The target was nicotinamidase from Actinomycetota.

Target sequence: MAQALLIIDFQNDFTAGGALAVPEGDEIAGPVSRLSHHFDFIAATRDWHPPDHASFDTQGGPWPVHCVQGTHGADFHPAMKDVEVDAVVDVGKGRDDEGYSGFEKSDLAQILHDNGVDEVYVCGLATDYCVRASAIDACREGFDVIVVEDAVRAVEVTPGDSERAFADMREAGVQIATSEEVLAGAGAT

Starting binder sequence: HRLTPEERAWAERFLAIYEALLRYFQRRLAASGGDDEQSDRYREQIRWRREDIRAARELLAAN

Computed backbone of the complex, before any changes:
Amino acid sequence: MAQALLIIDFQNDFTAGGALAVPEGDEIAGPVSRLSHHFDFIAATRDWHPPDHASFDTQGGPWPVHCVQGTHGADFHPAMKDVEVDAVVDVGKGRDDEGYSGFEKSDLAQILHDNGVDEVYVCGLATDYCVRASAIDACREGFDVIVVEDAVRAVEVTPGDSERAFADMREAGVQIATSEEVLAGAGAT
Amino acid sequence: HRLTPEERAWAERFLAIYEALLRYFQRRLAASGGDDEQSDRYREQIRWRREDIRAARELLAAN
Repeated sequence: MAQALLIIDFQNDFTAGGALAVPEGDEIAGPVSRLSHHFDFIAATRDWHPPDHASFDTQGGPWPVHCVQGTHGADFHPAMKDVEVDAVVDVGKGRDDEGYSGFEKSDLAQILHDNGVDEVYVCGLATDYCVRASAIDACREGFDVIVVEDAVRAVEVTPGDSERAFADMREAGVQIATSEEVLAGAGAT
Repeated sequence: HRLTPEERAWAERFLAIYEALLRYFQRRLAASGGDDEQSDRYREQIRWRREDIRAARELLAAN
């Protein structure tokens, strides 16, 4: 059974000082770095939007401008410099591509299957957005899916948002583990 | 829990975002024909945004 680490949107615009900073988003750096040494295959997703992306408030959409292609905001967080990423998957690349899931209109499932991956460990940002959407899609693609709970952070607009996101993921068949459990080789399975 | 002015502004901003996203996903679902994987993603997004809206409205009303 081949395992992969999938790092969701760990980017400058989603961490401290960014256009859509996730509270305590930088705090996943430690667990992500430690997890990265445990896996032979690592995929990372990026929000990678054109400047006129339909979701931007400058285009009548709901979000501030973020993760614009080729900008600092779209770059991976500095902690990713020490991670040997085998595949980078850019999402939301077209003006009208939503990009809330790493699997949406992307090669991610094909990349994982081509590398013999059966089990996917998910970390990144944000628990209640792209992490939830990507983890649920990974289950639907037929992978065994583990979300590493100390390696994700939620936007948490309302108290309980993170708890509800985890409940949704569990209902879809996602397993939850700590990084300590993963590194000890216990895994969620 | 009492919201600070900053926390209230944050919740109000996200409530507006959620309402716009709900309308957006409803339009996308209506255009999609209704029976493929992308339609399922739109339905899921709609369900999540409705819960987000309800929770944010309750939070703001309580403060």

All structures and binding changes described here were predicted by a computational model, not observed in an experiment.

The first design substituted L to A at position 21, in the binder's first helix, and according to the model this likely enhanced binding. The leucine had rested against P62 and W63 in a target loop, whereas alanine kept only P62. Its neighbours gained contacts, however: binder A20 reached target P62, and binder Y24 reached target A54 and S55. The smaller side chain may have let the helix settle more closely against the loop. This design became the parent.

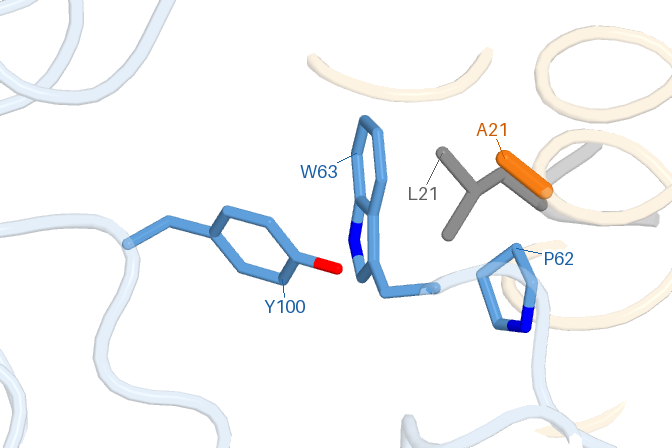
L to A at position 21 beside target P62, W63 and Y100, with the old side chain gray, the new one orange and target residues blue. These views use one predicted model apiece and draw its polar contacts as dashes; the text goes by what most predictions agree on, which may be fewer bonds.

The variant with L to R at position 59, in the second helix, was predicted to bind about as well as the parent. Arginine lay against target T158 and P159 as leucine had, and added a hydrogen bond to the backbone of target V157. That bond may only have repaid the cost of ordering a flexible side chain and displacing its water. The parent was retained.

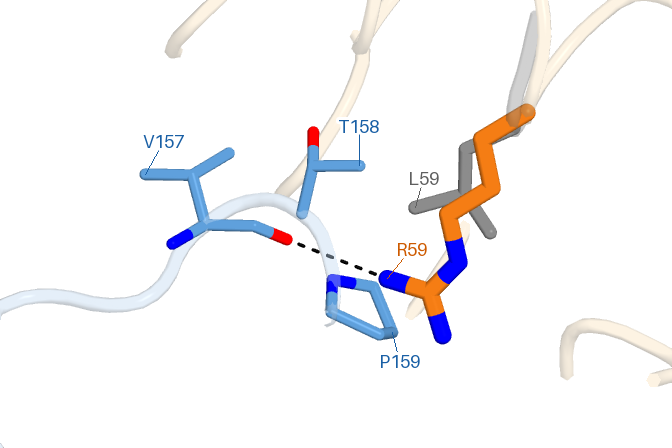
L to R at position 59, with target V157, T158 and P159.

Next came Y to N at position 24, E to D at 44, D to R at 52 and A to T at 55, which together greatly worsened predicted binding. The model could no longer place the binder with confidence. In the parent, Y24 had covered target A54, S55, P62 and E98 and hydrogen-bonded to E98, while binder E44 had formed a salt bridge with target R140. Shorter side chains might have fallen short of these partners, but no single substitution could be blamed, and none was kept.

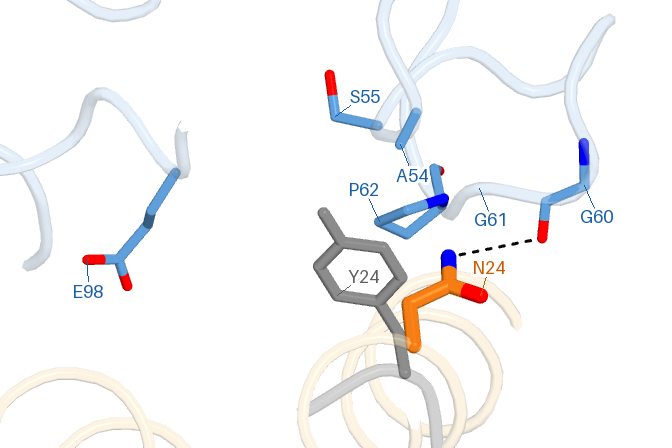
Y to N at position 24, with target A54, S55, P62 and E98.

With D to H at position 52 alone, predicted engagement of the target waned sharply, and no reliable binding mode emerged. The aspartate, on the second helix, had sat near the like charge of target D161, so removing it might have seemed helpful. The contacts did not explain the loss, and D52 stayed.

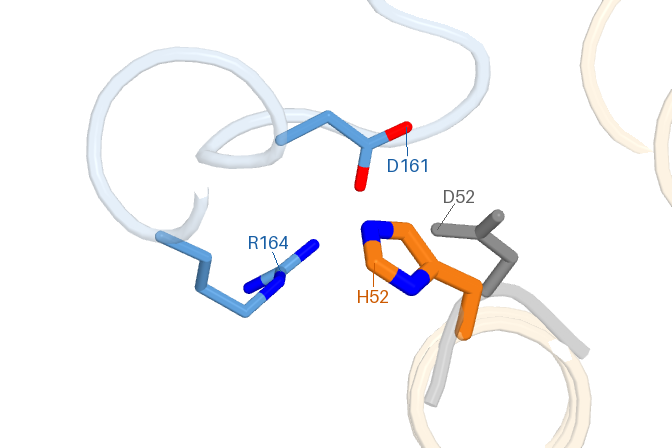
D to H at position 52, with target D161 and R164.

By the model's account, F to V at position 14 likely diminished binding a great deal. Valine still touched target V155 and V157 from the first helix, but binder Y18 lost its hydrogen bond to target Y129, and binder Q38 no longer packed against target E104. A new contact between binder R49 and target Y129 did not compensate. The large ring may have held the binder in a position that suited more distant contacts. The substitution was discarded.

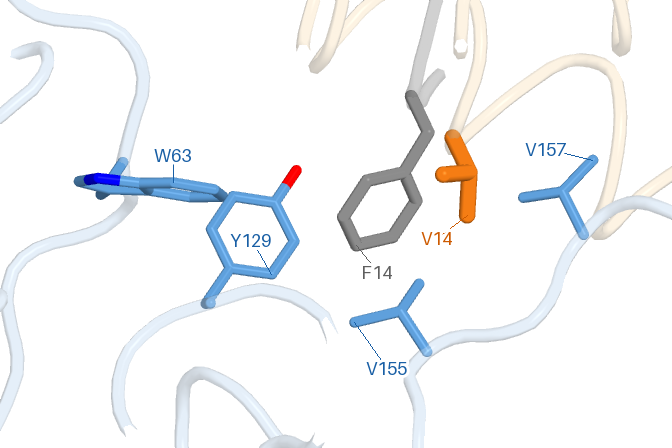
F to V at position 14, with target W63, Y129, V155 and V157.

The design carrying Y to W at position 18 was expected to bind much as the parent did. Tryptophan reproduced both roles of this first-helix tyrosine, hydrogen-bonding to target Y129 and leaning on target V157. One aromatic hydrogen-bond donor apparently served as well as another, and the parent stood.

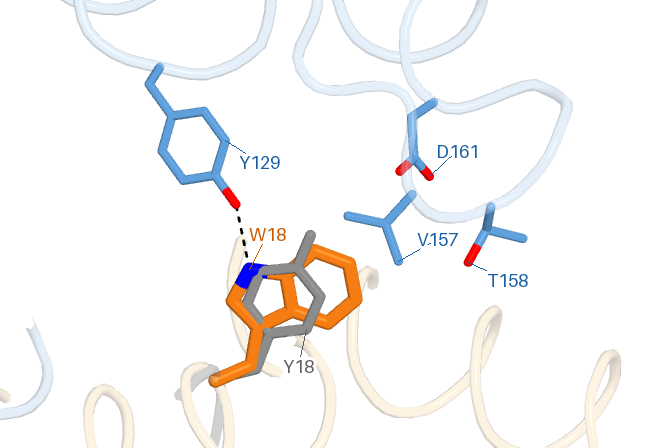
Y to W at position 18, with target Y129 and V157.

Another design combined A to K at position 21, Q to E at 45, E to Q at 51 and A to S at 56, which severely worsened computed binding and left no dependable model of the complex. In the parent, A21 had met target P62 and Q45 had met target Y100, while the other two residues made little contact. A long, charged lysine plausibly fitted poorly where alanine had outperformed leucine, although its effect was not isolated. All four were dropped.

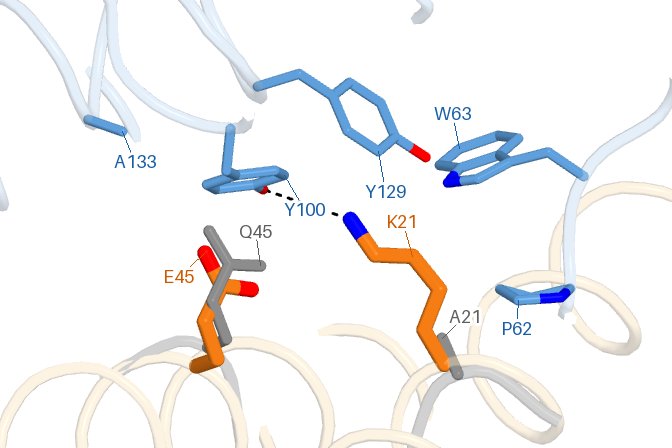
A to K at position 21 and Q to E at position 45, with target P62, W63 and Y100.

After A to G at position 11, modelled engagement weakened. Both residues merely grazed target V157, so the contacts offered no explanation. Glycine's flexibility may have destabilized the first helix, and alanine was retained.

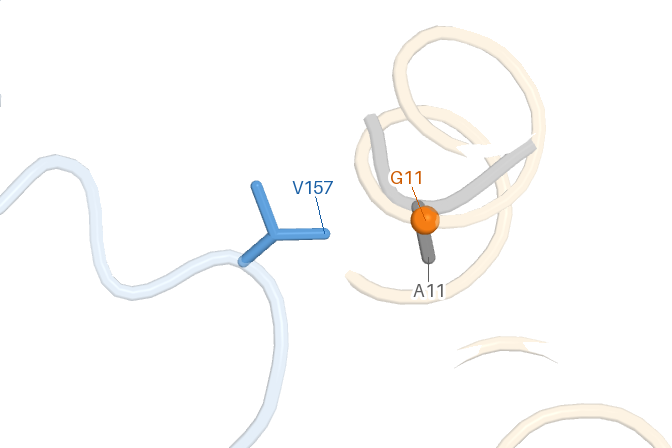
A to G at position 11, with target V157.

The model indicated that R to Y at position 13, A to S at 20, D to E at 52 and A to V at 55 likely reduced binding substantially. The contacts gave little warning. Binder position 13 still brushed target P64, and position 20 still met target P62. Binder E52 gained a salt bridge to target R132, and V55 added target R164 to the existing contact with T158. Attractive new contacts thus did not ensure a better prediction, and the parent was kept.

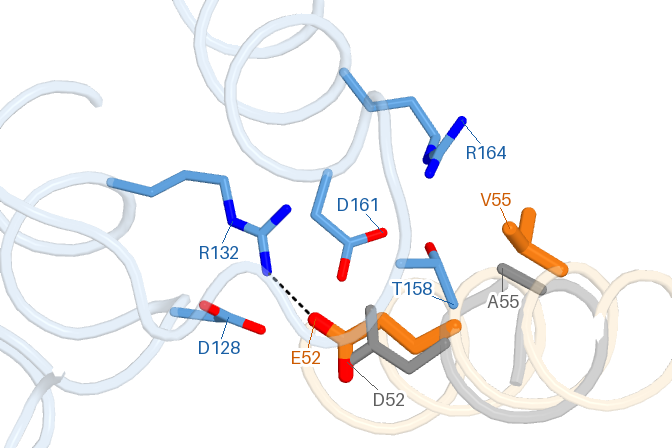
A to V at position 55 and D to E at position 52, with target R132, T158, D161 and R164.

The variant with R to K at position 13 was predicted to bind about as avidly as the parent. Arginine had only skimmed target P64, and lysine made no lasting contact. A change that conserved charge at the rim of the interface apparently mattered little, and it was not carried forward.

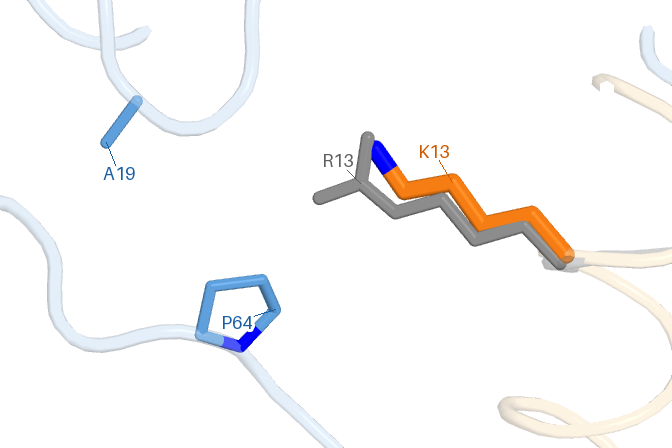
R to K at position 13, with target A19 and P64.

Then came D to R at position 40, which improved predicted binding. The aspartate had lacked a steady partner, but arginine reached from the second helix to a target helix, forming a salt bridge with D137 and lying against R140 despite their shared charge. Binder E37 was no longer close to the like charge of target E141, although binder E44 now approached target D137. The new ion pair and packing presumably outweighed the repulsions. This design became the parent.

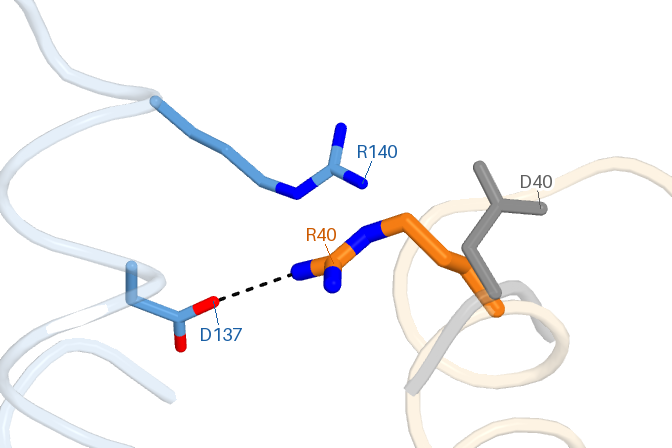
D to R at position 40, with target D137 and R140.

With W to F at position 10, F to Y at 14, E to R at 51 and A to T at 56, computed engagement intensified. On the first helix, F10 touched target V155 and V157, where tryptophan had touched P23 and V157. Binder Y14 kept phenylalanine's contacts with those valines and added target W63.

On the second helix, R51 turned a like-charge pairing with target D168 into a salt bridge and packed against target R164, though it brought positive charge near both R164 and R132. Binder T56 hydrogen-bonded to target T158, which alanine had scarcely reached. Any of these could have contributed, and all four passed together into the new parent.

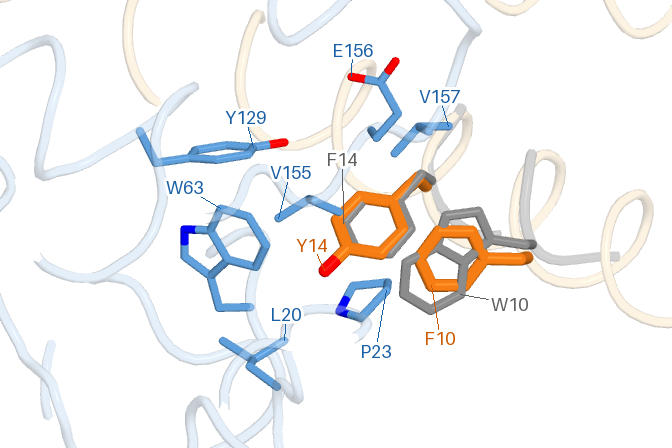
F to Y at position 14 and W to F at position 10, with target P23, W63, V155 and V157.

According to the model, L to Y at position 59 likely had little effect on binding. The ring rested on target T158 and P159, just as leucine had. Together with the earlier arginine, this suggested that various sizeable side chains could cover the patch. Leucine stayed.

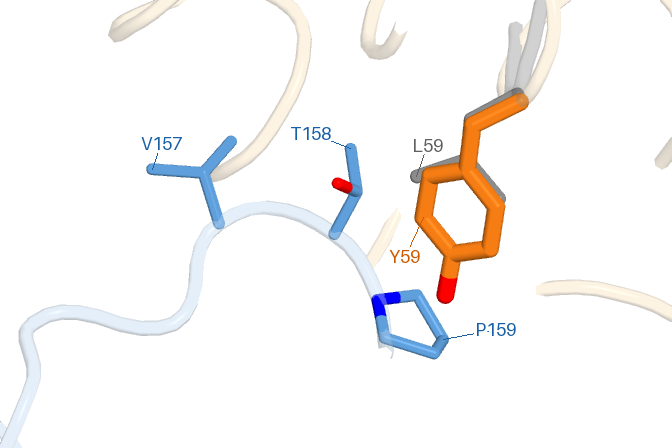
L to Y at position 59, with target V157, T158 and P159.

The design with Y to D at position 18 was expected to bind roughly as well as the parent. Aspartate preserved the hydrogen bond to target Y129 but gave up target V157. Meanwhile binder R13 gained a hydrogen bond to the backbone of target A19, and binder R49 met target Y129. These gains may have offset the lost ring, or the bond shared by Y, W and D may have mattered more than size. The parent was unchanged.

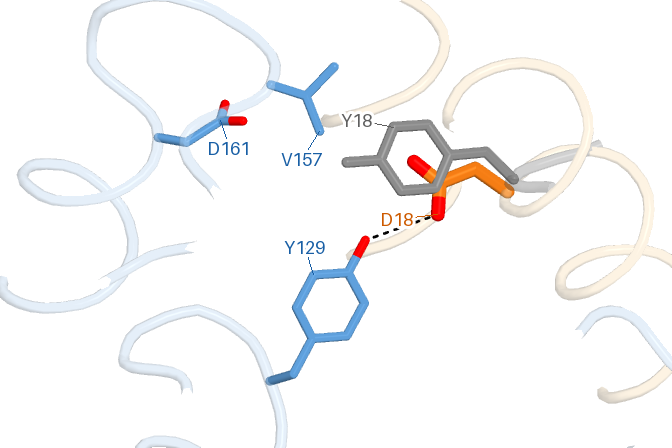
Y to D at position 18, with target Y129, V157 and D161.

A further design joined F to V at position 10, I to W at 17, Y to I at 24 and Q to R at 38, which made predicted binding far worse. Binder W17 spread beyond target W63 to L20 and P64, but V10 and R38 had no steady partners. Binder I24 touched target G61 and P62, without tyrosine's reach to A54 and S55 or its hydrogen bond to E98. Binder Y18 shifted its packing from target V157 to Y129, and binder R28 lost its packing and salt bridge with target D96. The losses were too widespread to assign to one substitution, and the set was rejected.

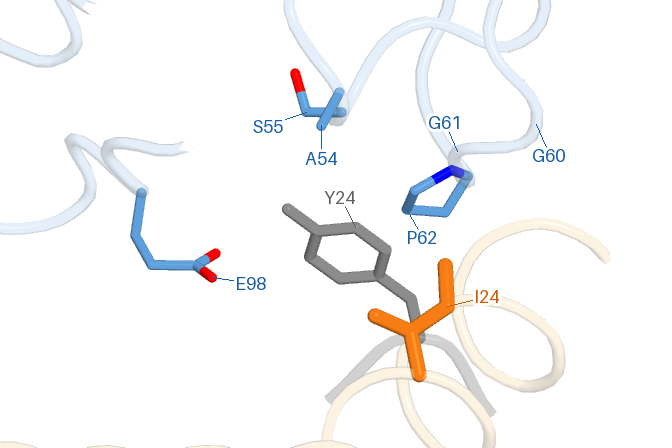
Y to I at position 24, with target A54, S55, G61, P62 and E98.

With I to V at position 17, A to V at 21, R to E at 41 and E to A at 44, predicted engagement fell steeply, and the binder's placement became uncertain. In the parent, I17 and A21 had met target W63 and P62 respectively, and E44 had only grazed target I136. Binder R41 had lain against target E104 and paired with D137. Reversing its charge between two acids was a plausible cause, though not tested alone. None of these substitutions was kept.

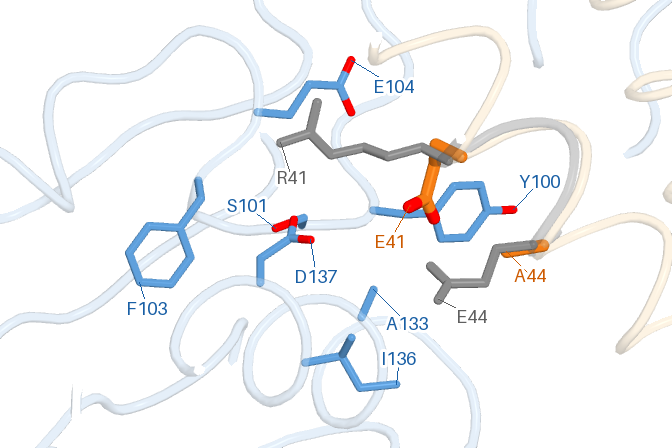
R to E at position 41 and E to A at position 44, with target E104, I136 and D137.

The best design therefore carried W to F at position 10, F to Y at 14, L to A at 21, D to R at 40, E to R at 51 and A to T at 56. It had a confidently modelled interface and was predicted to bind far better than the starting binder.

Final binder sequence: HRLTPEERAFAERYLAIYEAALRYFQRRLAASGGDDEQSRRYREQIRWRRRDIRATRELLAAN

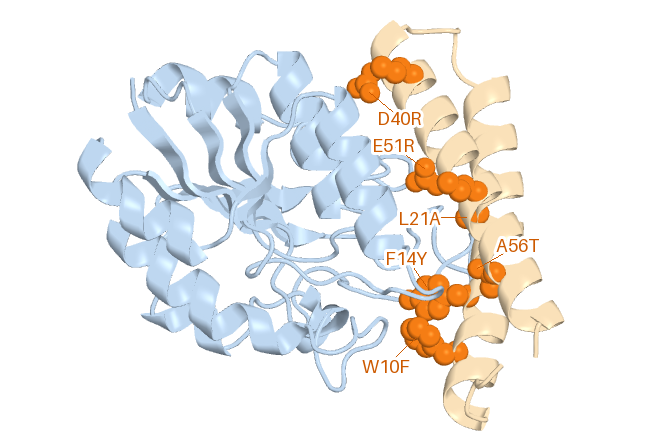
The final complex, with the target pale blue, the binder pale orange and side chains that differ from the start as orange spheres.

On the binder's first helix, the predictions favored shape fit to the target's loops: aromatic rings at 10 and 14 over target V155 and V157, and a small residue at 21 against target P62. The best design also kept I17 on target W63, Y24 and R28 bonded to target E98, and a hydrogen-bonding residue at 18 for target Y129. On the second helix, the predictions favored arginines at 40 and 41 facing target D137. The best design also had W48 and R51 engaging target D168 and T56 bonded to target T158, although the substitutions at 10, 14, 51 and 56 were supported only as a group.

Binder positions 13, 18 and 59 tolerated the single substitutions tried. The predictions disfavored valine at 14, glycine at 11 and every design that replaced D52. With less certainty, because other substitutions came along, they also argued against removing the tyrosine at 24, placing lysine or valine at 21 and reversing the charge at 41.